# Reshaping a nanobody against a Spirulina DUF1257 protein

A tryptophan on one of the target's helices dominated this binding site, ringed by side chains from the nanobody's framework and all three CDR loops. The target was a DUF1257 domain-containing protein from an unclassified Spirulina. Every structure and binding effect described here was computed, not measured.

Target sequence: MSHFSTLRTKITDVETLKSSLQALGITTKTNADVRGYHGQQVRADLVAVLDGDYDLGWSANSDGTYDLIADLWGVAKKHNQTELINSINQKYAVNKTLAEVQQRGLNNANVKLVVQ

Starting nanobody: QVQLVESGGGSVQAGGSLRLSCAASGSTSGLYIMGWFRQAPGKEREGVAALYVSDGNPYYADSVKGRFTVSLDNAKNTVYLQMNSLKPEDTALYYCAALQIYPGPSGTDVVEQYWGQGTQVTVSA

In silico complex, binder last:
Amino acid sequence: MSHFSTLRTKITDVETLKSSLQALGITTKTNADVRGYHGQQVRADLVAVLDGDYDLGWSANSDGTYDLIADLWGVAKKHNQTELINSINQKYAVNKTLAEVQQRGLNNANVKLVVQ
Amino acid sequence: QVQLVESGGGSVQAGGSLRLSCAASGSTSGLYIMGWFRQAPGKEREGVAALYVSDGNPYYADSVKGRFTVSLDNAKNTVYLQMNSLKPEDTALYYCAALQIYPGPSGTDVVEQYWGQGTQVTVSA
Repeated sequence: MSHFSTLRTKITDVETLKSSLQALGITTKTNADVRGYHGQQVRADLVAVLDGDYDLGWSANSDGTYDLIADLWGVAKKHNQTELINSINQKYAVNKTLAEVQQRGLNNANVKLVVQ
Repeated sequence: QVQLVESGGGSVQAGGSLRLSCAASGSTSGLYIMGWFRQAPGKEREGVAALYVSDGNPYYADSVKGRFTVSLDNAKNTVYLQMNSLKPEDTALYYCAALQIYPGPSGTDVVEQYWGQGTQVTVSA
């Protein structure tokens, strides 16, 4: 019987998620196992390696969003999950917005060069 | 917006029993997991026992398995911890905790984590 939970998120850009975790000082692994209760493991596309014996993971859905996969009770041992998940989502949203603004700025510059 | 109130702590001799209670009140829709953590002086907080509200699937720390039983009264939104065969190393401040999950904007899931104030359990040799 698995103690892993799956939570829906708004995340669509796993590379932005990875850089956001790294900016928060969180070690990441790709295509790795998420640690859970009694050494249970589940595979995820991206893993945040946390202090303690429990991790967070993310895996893509067919609709392009990513689900969060974790043993939520196990993570609670060393982390306030409300604060942890909120900080990750907030950093992702900021970094995704910044990436989109930079892309628009680059596209505008490229258009101007071509017209010139 | 969920309040957790523990009761049932106290002092017992080794081998004794205690039953802790934790009542949840407020906006309790979406309570997902309820259970217990403990922290002894100078030690890290550890999970003790918990269960999924929907199906009662339990979680036990190895150190308490076979001695402690977690249970839920859904009608009262109350989780219990029956503690048998108590040992001095079970001495700690016991915290009720709950995870609440509810749908947020755009169909995402929102997780909220709540803690009680704690109740002291002291087991003398």

Residues are numbered sequentially along each chain, not by an antibody scheme. The tryptophan, target W73, lay against binder I33, F37, A50, Y59 and A97, while CDR3 ran along target L7 to K10 and reached the helix bearing T82 and I85. The starting nanobody was the first running best.

## Trial 1: Y59S

Binder Y59, in CDR2, rested against target H3, Y37 and W73. Changing it to serine was predicted to destabilize the complex severely. No reliable pose emerged, but serine was probably too small to span those three rings.

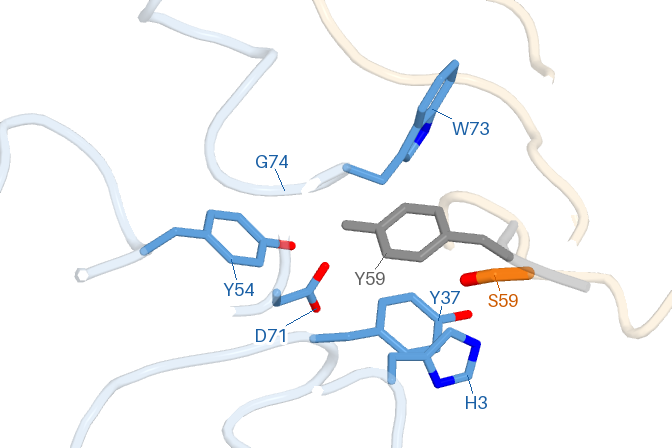
Y59S overlaid on the earlier pose, with the old side chain gray, the new one orange and target residues, including H3, Y37 and W73, blue. These views use one predicted model apiece and draw its polar contacts as dashes; the discussion ignores those that don't recur across predictions.

## Trial 2: Y52L

Leucine replaced CDR2 residue Y52, which hydrogen-bonded to the backbone of target H3. The variant came out far behind in the prediction and could not be placed with confidence. Leucine's lack of a hydroxyl for that bond was a plausible cause.

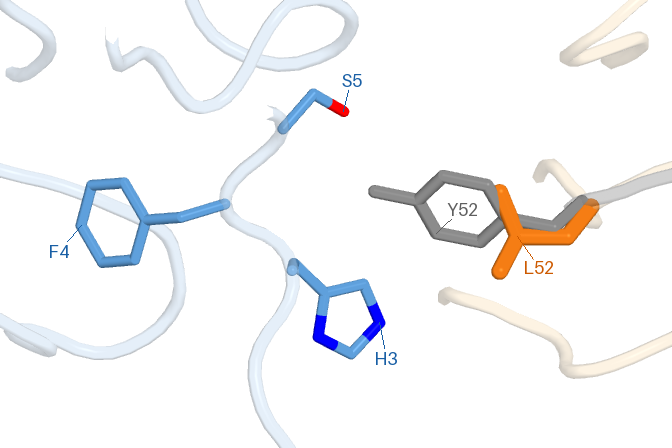
Y52L overlaid on the earlier pose beside target H3, F4 and S5.

## Trial 3: V111A and Q113E

In CDR3, V111 touched target L7 and I85, Q113 hydrogen-bonded to the backbone of target Q81, and both bonded to target T82 through their backbones. Alanine and glutamate together were predicted to weaken binding greatly, leaving the pose uncertain. Lost hydrophobic bulk, the new charge or both may have contributed.

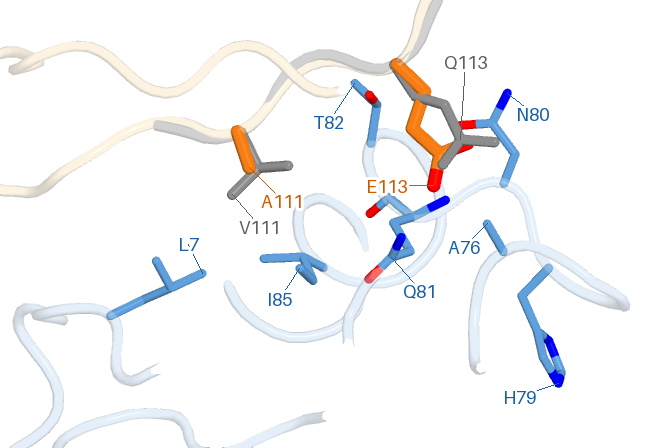
V111A and Q113E overlaid on the earlier pose near target L7, Q81, T82 and I85.

## Trial 4: Y59P

Proline took the place of binder Y59 against target H3, Y37 and W73. The modelled interface deteriorated sharply, with no dependable pose. As with serine, the missing aromatic ring likely mattered, and proline may also have strained the backbone.

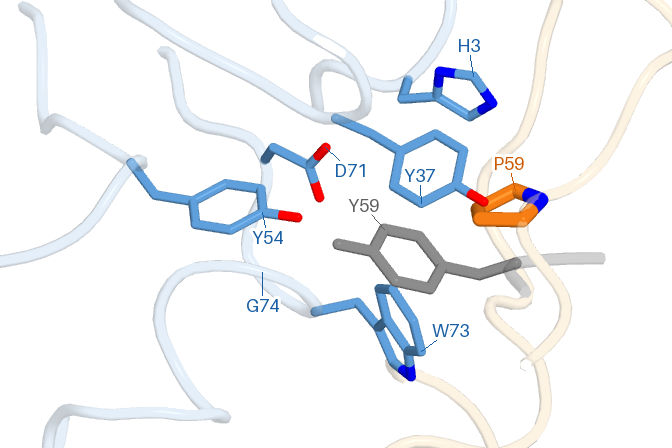
Y59P with target H3, Y37 and W73.

## Trial 5: G107S

Serine replaced CDR3 residue G107, whose backbone hydrogen-bonded to target R8. Predicted binding was essentially unchanged, and the change was not kept. S107 only grazed R8, and binder R45 lost its bond to the backbone of target A76, suggesting that neither bond was essential.

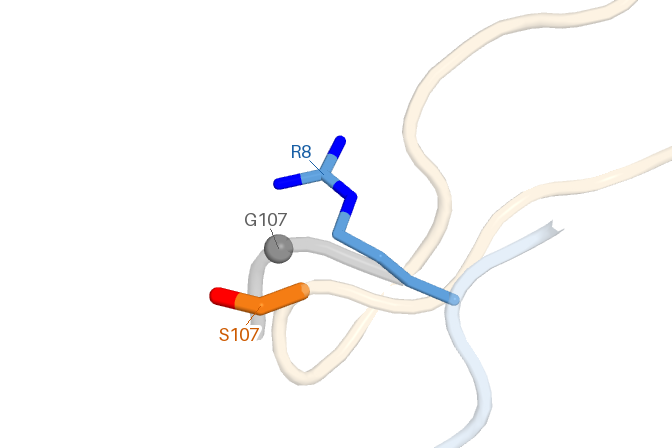
G107S beside target R8.

## Trial 6: Q113R

Binder Q113, hydrogen-bonded to target Q81 and T82, became arginine. This variant was predicted to bind far more weakly, and its placement was unreliable. Glutamine's amide can both donate and accept hydrogen bonds, and the longer, charged arginine probably could not reproduce its fit.

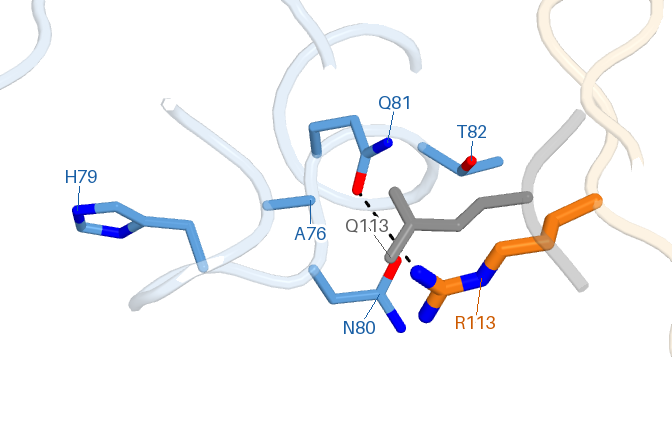
Q113R with target A76, H79, Q81 and T82.

## Trial 7: L99F

CDR3 residue L99 leaned on target L72. With phenylalanine there, the design fell far behind in the prediction. No trustworthy pose was found, though a rigid ring may have been too bulky beside the target helix.

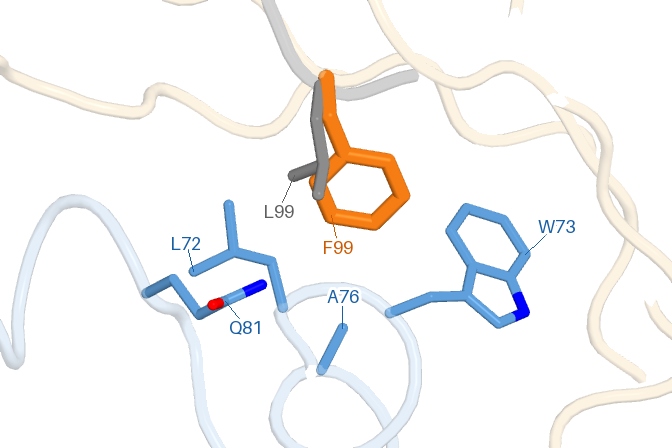
L99F overlaid on the earlier pose near target L72, W73 and A76.

## Trial 8: Y59W and S106N

Tryptophan replaced binder Y59, against target H3, Y37 and W73, while asparagine replaced CDR3 residue S106, against target K10. The pair was predicted to destabilize the complex heavily, and the pose was unresolved. An oversized ring would fit the earlier sensitivity of position 59, but asparagine could not be ruled out.

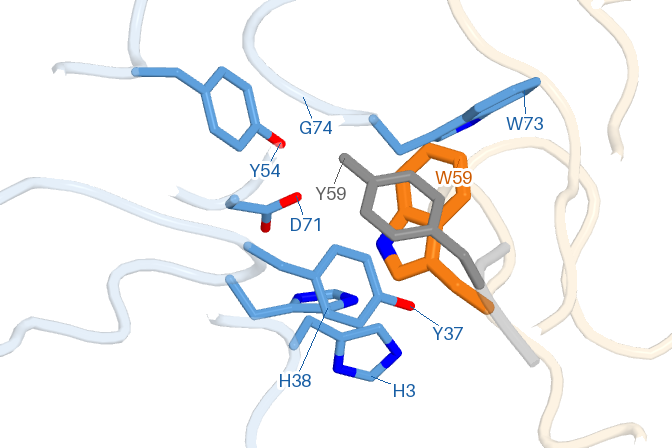
Y59W overlaid on the earlier pose among target H3, Y37 and W73.

## Trial 9: Y32V

In CDR1, Y32 both touched and hydrogen-bonded to target S5. Valine was predicted to weaken binding markedly. Its contacts were uncertain, but a short, nonpolar side chain presumably offered neither the reach nor the bond.

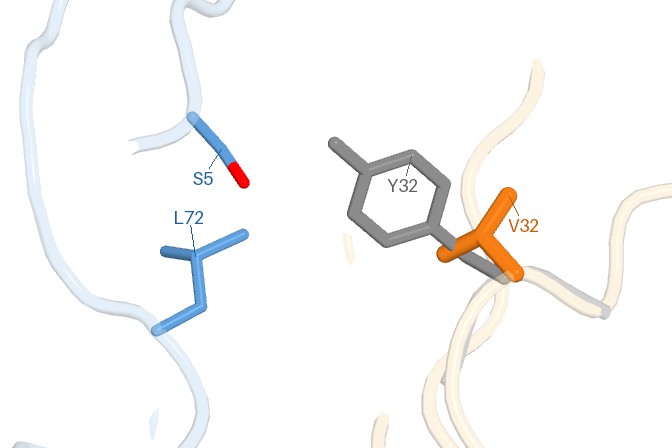
Y32V overlaid on the earlier pose near target S5 and L72.

## Trial 10: A50R and E112D

CDR2 residue A50 sat against target W73, and CDR3 residue E112 just brushed target T82. With arginine and aspartate in their places, the modelled interface deteriorated badly and had no settled pose. Arginine plausibly crowded W73, although this trial alone could not separate the changes.

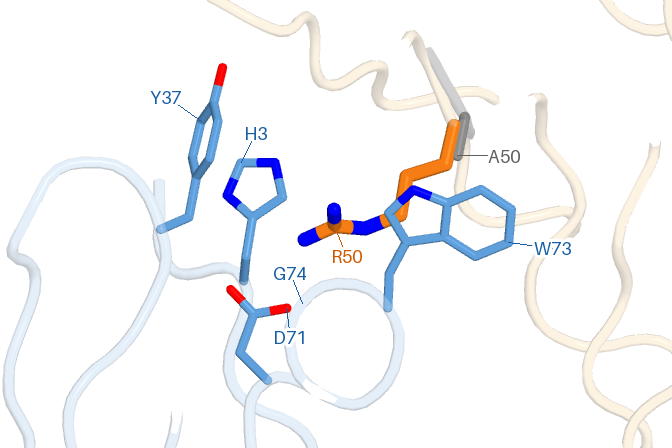
A50R overlaid on the earlier pose near target Y37, D71 and W73.

## Trial 11: G35I and G107D

Binder G35, in CDR1, lightly touched target W73, while the backbone of binder G107 bonded to target R8. Substituting isoleucine and aspartate put the design far behind in the prediction, without a credible pose. Isoleucine may have taken space that W73 needed, or aspartate may have disturbed CDR3.

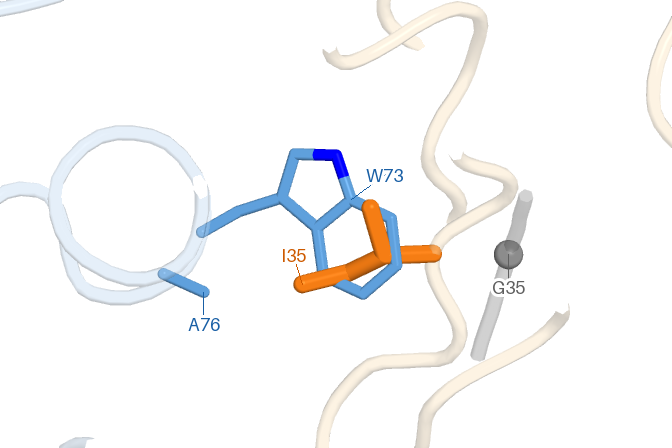
G35I overlaid on the earlier pose beside target W73 and A76.

## Trial 12: E112D

Binder E112, in marginal contact with target T82, was shortened to aspartate on its own. The change was predicted to stabilize the complex and joined the running best. D112 still scarcely reached T82, and binder R45 lost its bond to the backbone of target A76, so the contacts did not explain the gain. The result did point to A50R as the harmful change in trial 10.

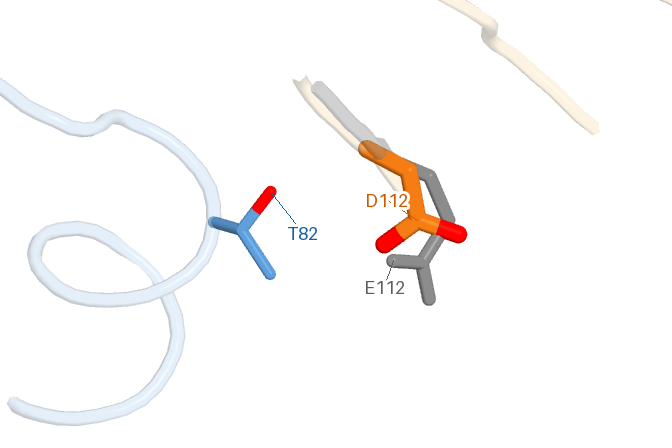
E112D beside target T82.

## Trial 13: A50Y and A97Y

Binder A50 and A97, the latter in CDR3, both lined the space around target W73. With two tyrosines there, the nanobody was predicted to bind much more weakly and had no reliable pose. One or both rings probably filled the hollow that the alanines had left for the tryptophan.

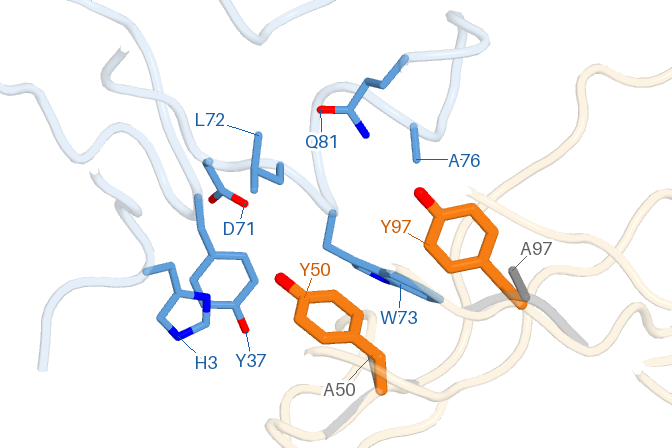
A50Y and A97Y overlaid on the earlier pose around target L72, W73 and A76.

## Trial 14: Y32H

Histidine replaced binder Y32, the partner of target S5. The modelled interface deteriorated steeply, leaving the new contacts unknown. Taken with valine, this suggested that the position needed tyrosine's length and hydroxyl, which a smaller polar ring could not supply.

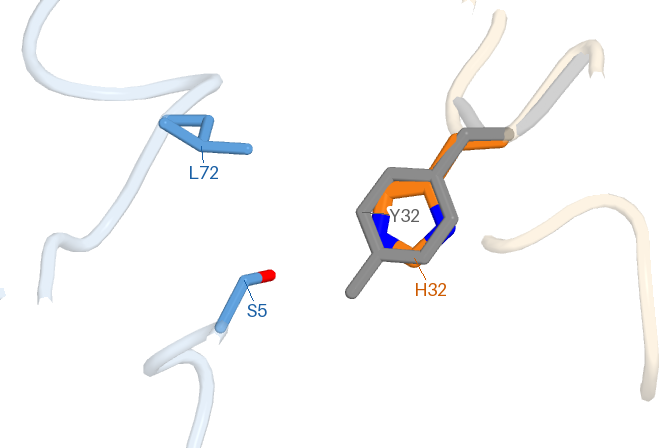
Y32H overlaid on the earlier pose near target S5 and L72.

## Trial 15: L99I

In the running best, binder L99 contacted target L72 and W73. Isoleucine came out ahead in the prediction and was carried forward with E112D. I99 kept both partners, while binder Y52 lost its bond to the backbone of target H3. Moving the branch may have refined the fit without phenylalanine's bulk, though the contacts gave no clear reason. The loss of that bond also hinted that Y52L had cost more than a hydrogen bond.

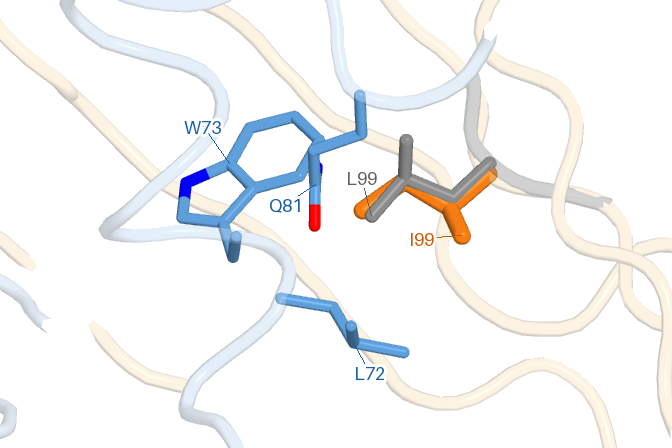
L99I with target L72, W73 and Q81.

## Trial 16: S106D and T108S

By now binder S106 only skimmed target K10, while its CDR3 neighbor T108 lay against target T9 and K10. Aspartate and serine together were predicted to strengthen binding, and both entered the running best. D106 settled against K10, S108 retained only T9, and binder G107 lost its backbone bond to target R8. A negative charge near the lysine may have helped, but no salt bridge to it appeared, and neither change was tested alone.

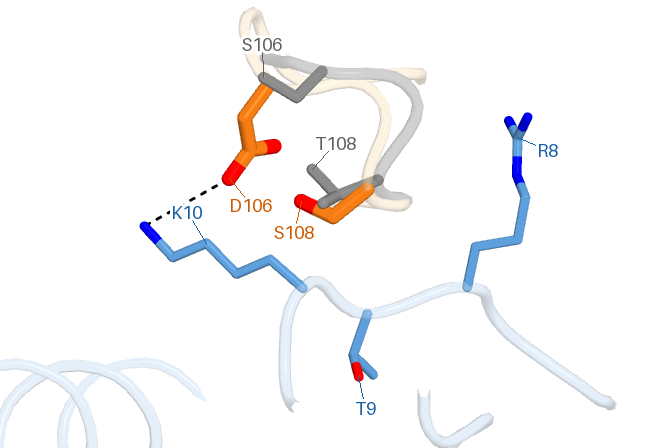
S106D and T108S alongside target R8, T9 and K10.

## Trial 17: N57S and P105S

Serines replaced CDR2 residue N57, which hardly touched target M1, and CDR3 residue P105, which had no lasting target contact. The design came out level in the prediction, so the running best stood. Neither serine engaged the target steadily, consistent with peripheral positions, and binder R45 lost its bond to the backbone of target K77.

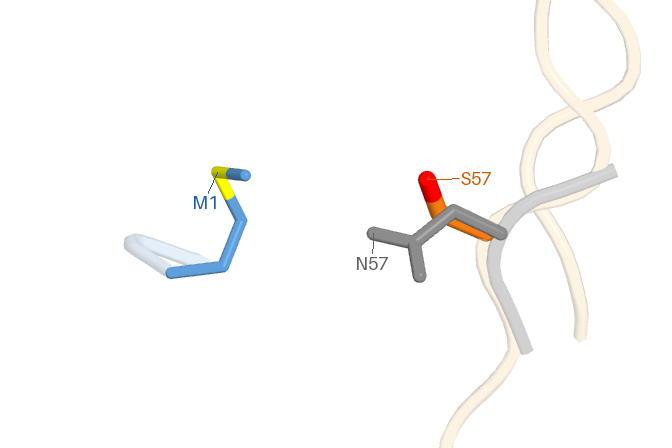
N57S near target M1.

## Trial 18: V111N

Binder V111 nestled against target L7 and I85. Asparagine was predicted to destabilize the complex substantially. N111 kept L7 and made a backbone hydrogen bond to target T82, but lost I85. Binder Y32 parted from target L72, and binder Q113 from target A76 and H79. New hydrogen bonds from binder R45 and P58 did not compensate. A polar amide probably suited this hydrophobic patch poorly, much as alanine may have underfilled it in trial 3.

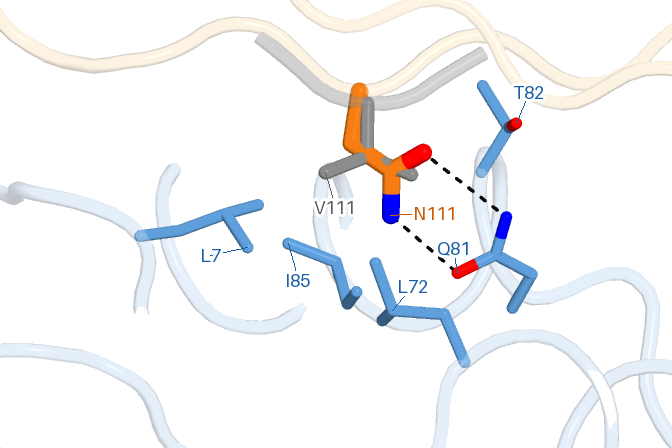
V111N with target L7, T82 and I85.

## The final design

The overall best came from trial 16 and carried L99I, S106D, T108S and E112D. It was predicted to bind far more tightly than the starting nanobody, with a confidently modelled interface.

Final nanobody: QVQLVESGGGSVQAGGSLRLSCAASGSTSGLYIMGWFRQAPGKEREGVAALYVSDGNPYYADSVKGRFTVSLDNAKNTVYLQMNSLKPEDTALYYCAAIQIYPGPDGSDVVDQYWGQGTQVTVSA

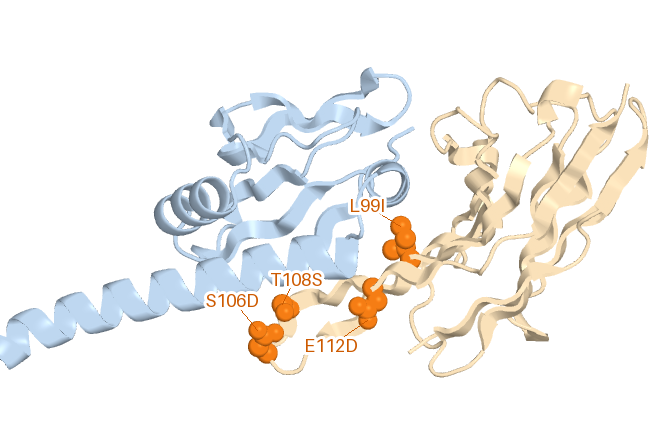
The final complex, with the target pale blue, the binder pale orange and the side chains that differ from the start as orange spheres.

## What this target wanted

The predictions favored a nonpolar cradle with room for target W73, formed by binder I33, F37, Y59 and I99 and the small A50 and A97. They preferred tyrosine at binder positions 32, 52 and 59, isoleucine at 99, valine at 111 against target L7 and I85, and glutamine at 113 for hydrogen bonds to the target backbone.

Acidic binder residues met basic target residues: E44 and D109, neither of them varied, formed salt bridges with K78 and R8, while D106 lay against K10. The predicted gains all came from modest CDR3 changes, including aspartate at 112 and the D106 and S108 pair. The predictions argued against adding bulk around target W73, replacing those three tyrosines, making binder position 111 polar or placing arginine at 113.